# Designing a nanobody against a PqqD family chaperone

Our target is a PqqD family chaperone of lasso peptide biosynthesis, from Actinomycetes. The site we will look at combines helices, a short stretch of strand and adjoining loops, and it has both hydrophobic and acidic side chains.

Here is the target, possibly one domain of the full protein: MSYRLNPRVCATDTDTGMVLLDKRSGRYFELNAAGRLVLRILLDGRGPRQAAQALVAGTSVPAADADRDVVAFLDTLRSRGLVIQP

And here is our starting nanobody, 122 residues long: QVQLVESGGGLVQAGGSLRLSCAASGRTYGIIRMGWFRQAPGKERDIVAAINIEDGDTYYADSVKGRFTISRDNAKNTVYLQMNSLKPEDTAVYYCNARERRVFVSDSYDSWGQGTQVTVSS

Structure prediction before any mutation:
């Protein structure tokens, strides 16, 4: 159940978050600090629940929304080809 | 995402008043601004009024200043547009708008209601 960046995607930290560059399309996506936090937890092999717990602890996202928001974010990352599940 | 539901539109004679309401639901904690836009037949959608959620600052289009008042119910994530001294020129579909910070990405997102018709007869 671990996730990886698509090999065509480069991730670069920024002052306020992280940039994901899709080298195939030339498009990039700018994540804020919450997005960086969640993505790093998922790429470290931890699950969506652990990412949601970290999100609640480290941001203003309410606990009631956190699990759903993490799942929706992951779905978006996968649908855009930024993240894959081998 | 937030869902926006407008109410209060209808038919009114010139000089009359209407009060529009817009209730926001869903993930409302990210909303930074709410407002009203309107679109008359054959015209572009134009801003009418807006309120900044953080500081309460308001904005009004020149055509409605002194006649329209935007307000917010802090407890209910609801904004109101009190429309007084209505003119036939105010006839339009009125749309509620909310701008929110996205949870995980750096940009902002606009959400729109379905619109409510306001018709002002002479």
């Amino acid at each position: 159940m671990s996730y990886r960046l698509n090999p065509r995607v480069c991730a670069t930290d920024t002052d306020t978050g992280m940039v994901l560059l899709d080298k195939r399309s030339g498009r990039y996506f700018e994540l804020n600090a919450a997005g960086r936090l969640v993505l790093r937890i998922l790429l470290d092999g931890r699950g969506p629940r652990q990412a949601a717990q970290a999100l609640v602890a480290g941001t203003s996202v309410p606990a009631a929304d956190a699990d759903r928001d993490v799942v929706a974010f992951l779905d978006t990352l996968r649908s855009r080809g930024l993240v894959i599940q081998p | 995402q937030v869902q926006l539901v407008e109410s209060g539109g209808g038919l009114v004679q010139a000089g009359g008043s209407l009060r529009l309401s817009c209730a926001a639901s869903g993930r409302t904690y990210g909303i930074i601004r709410m407002g009203w836009f309107r679109q008359a037949p054959g015209k572009e959608r134009d801003i009418v009024a807006a309120i900044n959620i953080e500081d309460g600052d308001t904005y009004y289009a020149d055509s409605v200043k002194g006649r329209f008042t935007i307000s917010r119910d802090n407890a209910k994530n609801t904004v109101y547009l009190q429309m007084n001294s209505l003119k036939p020129e105010d006839t339009a579909v009125y749309y509620c708008n909310a701008r929110e910070r996205r949870v995980f990405v750096s940009d902002s997102y606009d959400s729109w209601g379905q619109g409510t018709q306001v018709t002002v007869s002479s």

All the structures and outcomes we will see come from a computational model, so treat them as plausible predictions that no experiment has checked. Numbering runs sequentially along each chain, with no antibody scheme. Each variant is made from, and compared with, the best design so far, which we call the baseline. The first baseline is the starting nanobody, which the model cannot place on the target with confidence.

## F104M

We begin in the binder's CDR3, replacing an aromatic ring with flexible methionine. Without a reliable pose, we cannot say what F104 touches. Predicted affinity is lower. The variant has no dependable placement either, so contacts offer no explanation, and F104 stays.

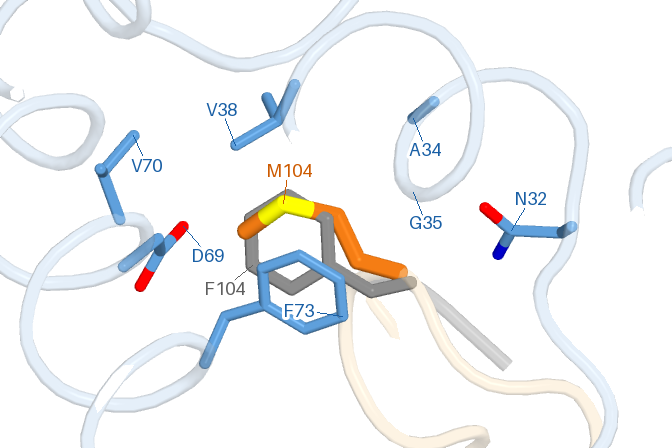
F104M near target N32, V38 and F73, with the old side chain in gray, the new one in orange and target residues in blue. In every panel, a dashed line is a polar contact in that particular model; the text counts only contacts that most of the models share.

## F104I

Now the same phenylalanine, its partners still unknown, becomes a branched isoleucine. This also gives lower predicted affinity, and the pose remains uncertain. Hydrophobic character alone does not seem enough to replace the ring.

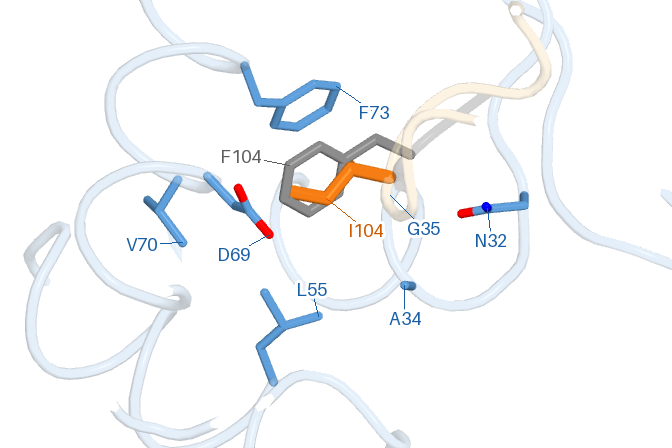
F104I with target residues including L55, V70 and F73.

## F104G

Glycine removes the F104 side chain altogether, from the same unsettled starting point. Once more the predicted affinity is lower, and no trustworthy pose appears. We might infer that the ring offers something useful, though we cannot see what. We keep it.

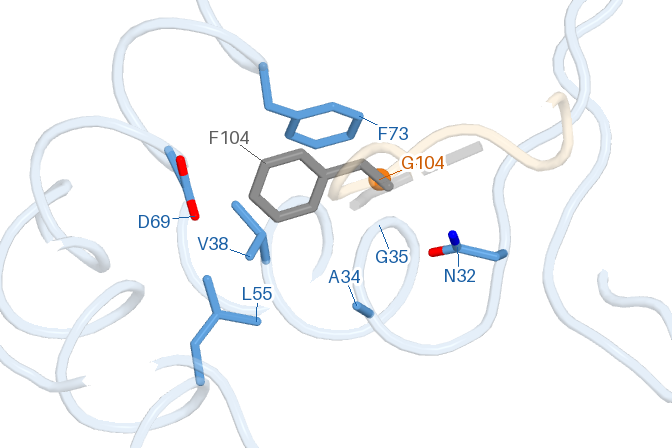
F104G with target residues including A34, G35 and V38.

## V105F

Move one position along CDR3, where V105, also without assignable contacts, becomes phenylalanine. Predicted affinity is higher, and we now have a pose to read. F105 lies against target L31, F73 and T76, and makes a backbone hydrogen bond to target N32. The larger ring probably covers hydrophobic surface that valine cannot reach, helping to anchor the loop. This variant becomes the baseline.

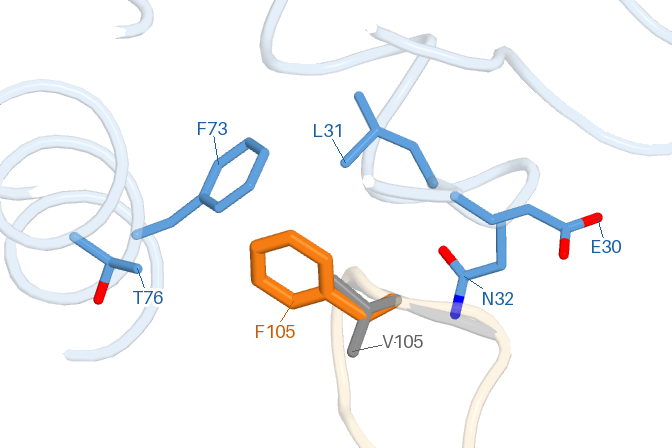
V105F with target E30, L31, N32, F73 and T76.

## S106P

The binder's S106 rests against target E30, and their backbones share a hydrogen bond. What happens with proline here? Predicted affinity is higher. That hydrogen bond disappears, as does the contact between binder F105 and target T76, but P106 touches both E30 and L31 on the target strand. Proline restricts the backbone, so it may hold CDR3 in a suitable shape while adding nonpolar contact. We carry it forward with F105.

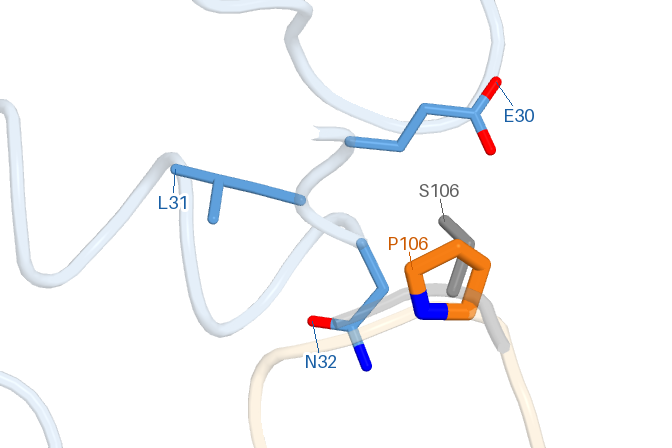
S106P beside target E30, L31 and N32.

## R27Y

Over in CDR1, R27 only grazes target D69, and this mutation exchanges it for tyrosine. Predicted affinity is much lower, and the model no longer finds a reliable pose. So light a contact hardly explains the loss. One possibility is that arginine's positive charge helps orient the binder toward target D65 and D69, which a neutral ring cannot do. R27 stays.

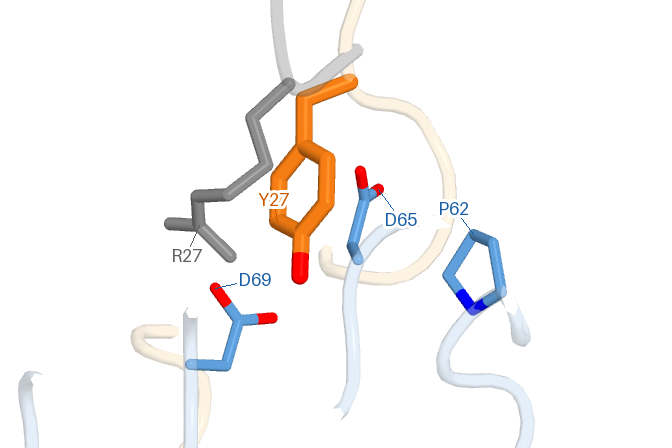
R27Y with target P62, D65 and D69.

## R99E

Here we reverse a charge in CDR3, at an arginine with no lasting target contact. Predicted affinity is essentially unchanged. The glutamate makes no steady contact either, although binder R102 gains a backbone hydrogen bond to target N32. The sign of the charge seems to matter little here, and the baseline stands.

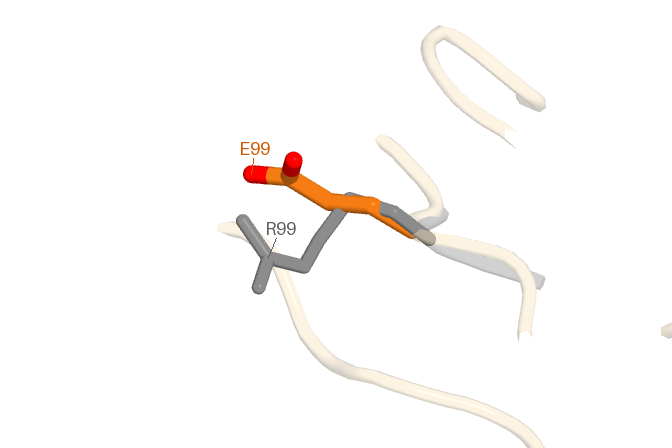
R99E, with no target residue close enough to draw.

## P106Y

The binder's P106, which sits against target E30 and L31, now becomes tyrosine. The result is a far lower predicted affinity. With the pose no longer dependable, there are no new contacts to interpret. Losing proline's constraint and introducing a bulky ring beside the target strand could both contribute. We keep proline.

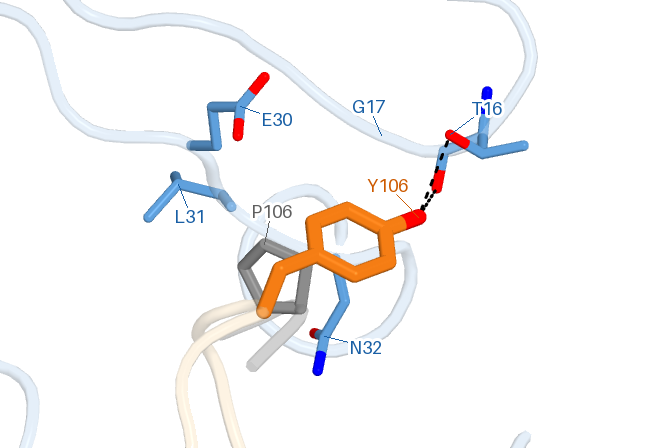
P106Y with target T16, G17, E30, L31 and N32.

## Y29H

In CDR1, Y29 leans on target V61, P62 and D65 and forms a hydrogen bond with target D69. We replace it with the smaller histidine, and predicted affinity stays about the same. H29 touches only P62. Meanwhile binder R27 settles against target D65, and binder R102 gains its backbone hydrogen bond to target N32. These gains may offset the losses, or the tyrosine contacts may simply be worth little. The baseline keeps Y29.

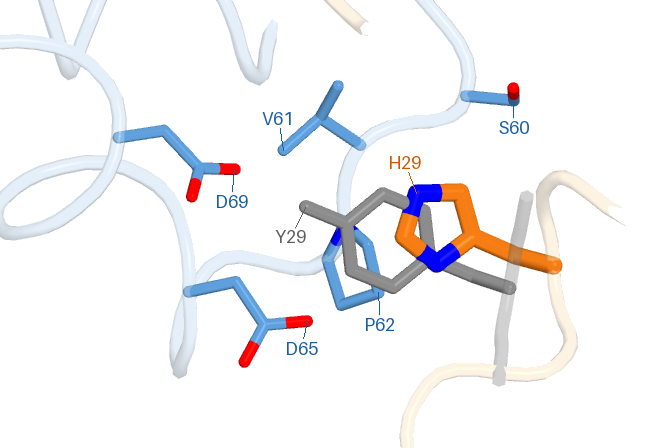
Y29H with target S60, V61, P62, D65 and D69.

## F104W

We return to binder F104, whose surroundings we can now see. It nestles among target A34, G35, V38, L55, D69, V70 and F73, and its backbone bonds to the backbone of target N32. With tryptophan in its place, predicted affinity is lower. W104 retains all those partners, but its neighbor F105 loses contact with target F73. The larger ring probably fits this pocket at its neighbor's expense. Phenylalanine, which also fares better than methionine, isoleucine and glycine, stays.

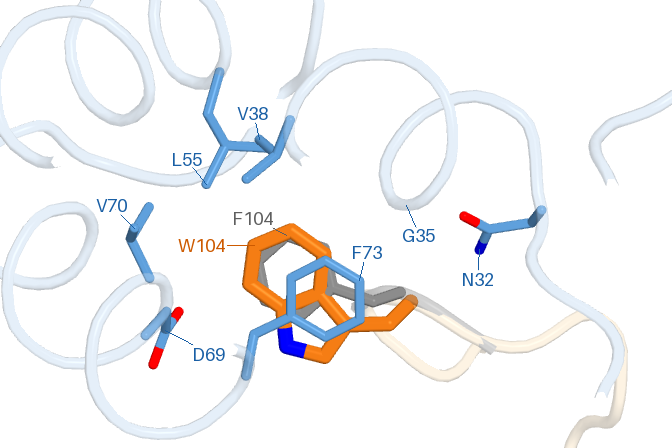
W104 replacing F104 among target residues including V38, L55, V70 and F73.

## N52R

This mutation puts a long, positive side chain in CDR2, where N52 has no consistent contact with the target. There is no appreciable change in predicted affinity. R52 finds no steady partner, so the extra charge is presumably too far from the acidic residues to help. We leave it behind.

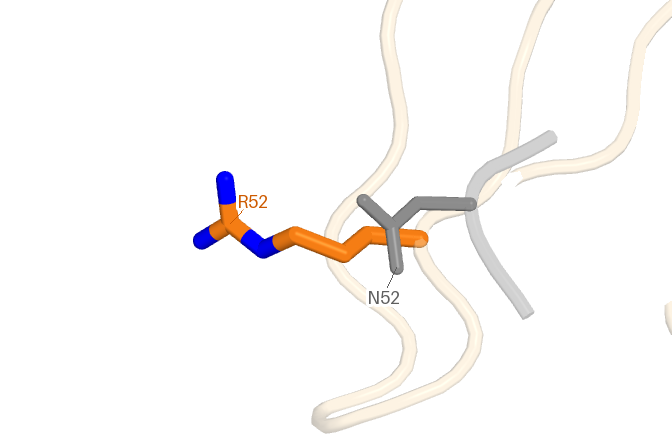
N52R, with no target residue within drawing range.

## V103P

Back in CDR3, V103 makes a backbone hydrogen bond to target N32, and we change it to proline. Predicted affinity comes out lower. P103 touches target D69, but the hydrogen bond is gone. Proline has no backbone NH and allows few conformations, either of which could disrupt the pairing with N32. Valine remains.

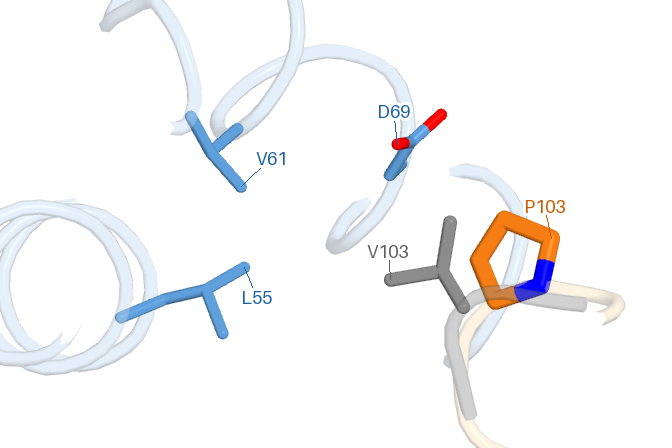
V103P with target L55, V61 and D69.

## V103I

Isoleucine adds one carbon to that same valine, whose backbone bonds to target N32. Predicted affinity holds roughly level. I103 preserves the hydrogen bond and also reaches target D69, though a nonpolar group probably gains little against an acidic residue. The position tolerates this similar side chain, and the baseline is unchanged.

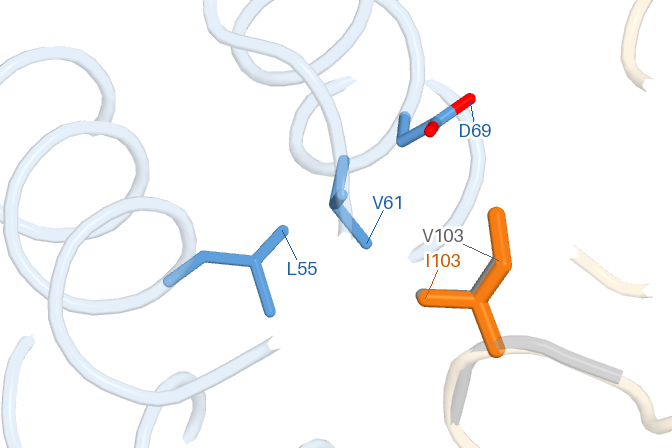
V103I beside target L55, V61 and D69.

## E100L

The binder's E100, in CDR3, has no persistent target contact. Changing it to leucine gives higher predicted affinity. L100 makes no steady contact itself, but binder V103 now meets target L55 and V61, and binder R102 forms the backbone hydrogen bond to target N32. That bond also appears in R99E and Y29H without a net benefit, so it is unlikely to be the whole story. Leucine may reshape the loop to seat V103 better, and removing a negative charge may also help near an acidic site. L100 joins the baseline.

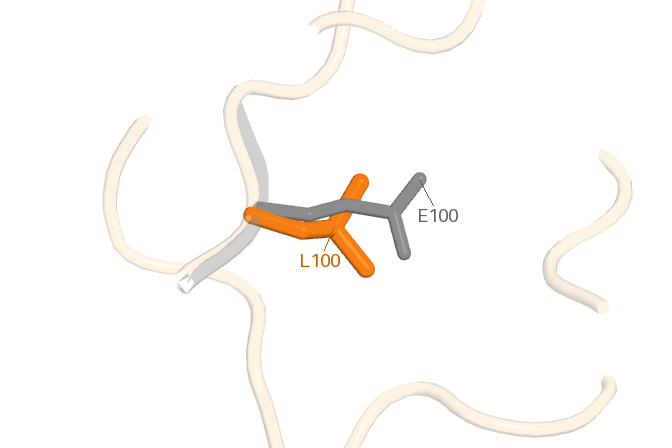
E100L, with no target residue near enough to show.

## G30L

In CDR1 we give leucine to the binder's G30, which has no regular partner on the target. Predicted affinity is higher with this variant. L30 has no regular partner either, but its neighbors shift. Binder R27 comes to rest on target D65, while binder Y29 gives up its packing on D65 and moves its hydrogen bond from target D69 to D65. Replacing a flexible glycine may steady CDR1, although the contacts alone do not settle the cause. We carry L30 forward.

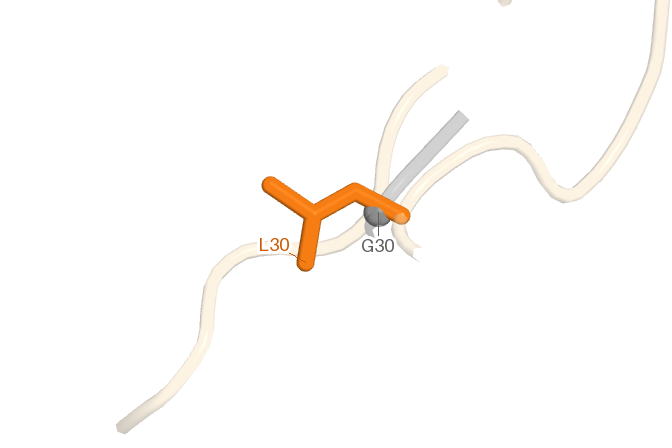
G30L, with no target residue close enough to appear.

## P106V

Against this updated baseline, valine replaces binder P106, still in contact with target E30 and L31. Predicted affinity is lower. V106 restores the backbone hydrogen bond with E30 and touches target E30 and N32, but leaves L31. Further along the loop, binder V103 loses target V61. The recovered bond apparently cannot make up for the shape proline provides, so P106 stays.

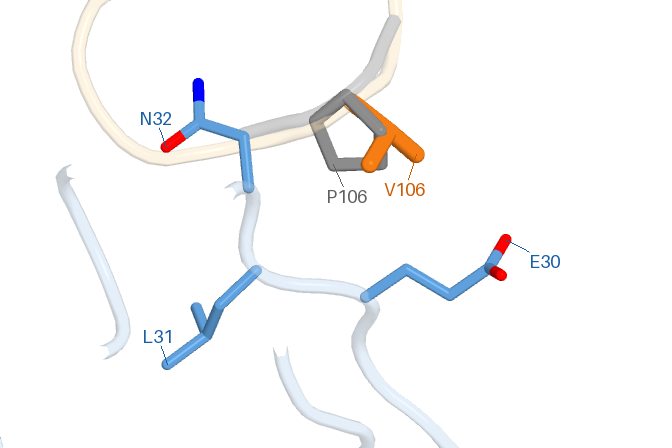
P106V with target E30, L31 and N32.

## P106L

Leucine offers a longer side chain in place of the proline that contacts target E30 and L31. Here too we get lower predicted affinity. L106 bonds to the E30 backbone and lies against target E30 and N32, while binder V103 loses both target L55 and V61. An effect three residues away suggests that position 106 governs how the loop sits. The baseline stands.

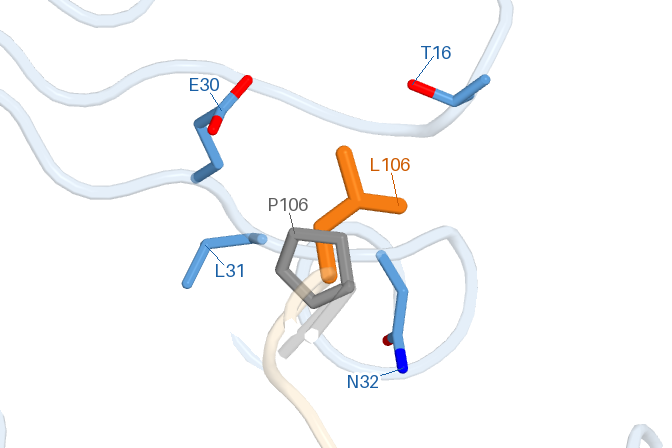
P106L with target T16, E30, L31 and N32.

## V103S

Binder V103 now touches target L55 and V61 as well as bonding to target N32. We swap it for small, polar serine, and predicted affinity is lower. S103 keeps the backbone bond and adds a hydrogen bond to target D69, but loses both hydrophobic partners. In CDR1, Y29 replaces R27 in packing against target D65. The new polar bond seems a poor trade for nonpolar contact, and we keep valine.

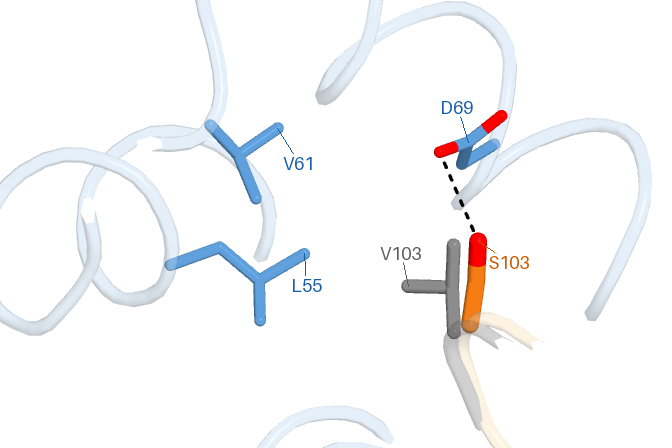
V103S with target L55, V61 and D69.

## P106G

This variant puts the most flexible residue, glycine, where binder P106 meets target E30 and L31. Its predicted affinity is lower than the baseline's. G106 retains only a backbone hydrogen bond with E30, and binder V103 again parts from target L55 and V61. Serine, valine, leucine and glycine all make that bond, yet all trail proline, which supports the idea that loop shape and contact with L31 matter more.

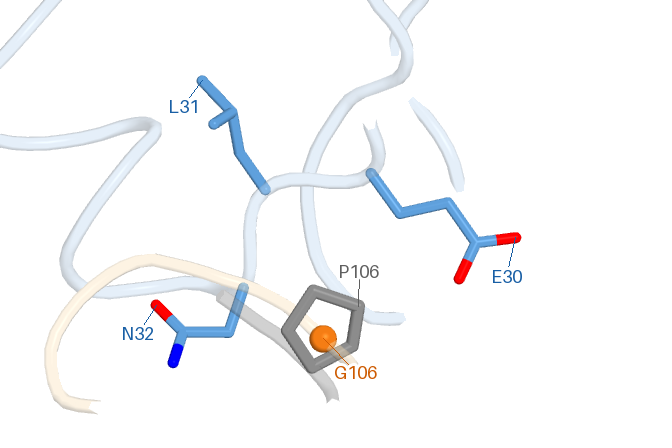
P106G with target E30, L31 and N32.

## The resulting design

The best design overall is G30L/E100L/V105F/S106P. Its predicted affinity is far higher than that of the starting nanobody, and the model is moderately confident about its interface.

Here is its sequence: QVQLVESGGGLVQAGGSLRLSCAASGRTYLIIRMGWFRQAPGKERDIVAAINIEDGDTYYADSVKGRFTISRDNAKNTVYLQMNSLKPEDTAVYYCNARLRRVFFPDSYDSWGQGTQVTVSS

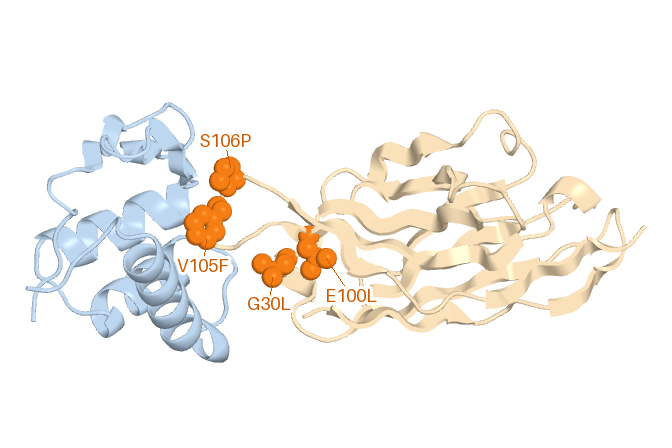
The final complex, with the target in pale blue, the binder in pale orange and side chains that differ from the start as orange spheres.

## What this target wants from a binder

So what do the predictions favor? Above all, a CDR3 that presents two phenylalanines, with F104 in the pocket between the target's helices and F105 against target L31 and F73. Around them, binder residues 102 to 105 all make backbone hydrogen bonds to target N32. Position 103 suits a branched hydrophobic residue, valine or isoleucine, and position 106 suits proline.

In CDR1, the predictions favor arginine at 27, which in the final model forms salt bridges with target D65 and D69 despite the like charge of target R68 nearby. Binder Y29 covers target V61 and P62 and bonds to D65, though histidine does about as well when tested. Leucines at binder positions 30 and 100 appear to help indirectly, whereas the charge changes at 52 and 99 make little difference.

The predictions argue against shrinking or enlarging the ring at binder position 104, putting proline or serine at 103, and giving up proline at 106. Most of all, they argue against tyrosine at 27 or 106. And an extra hydrogen bond is not favored when it costs the loop its hydrophobic contacts.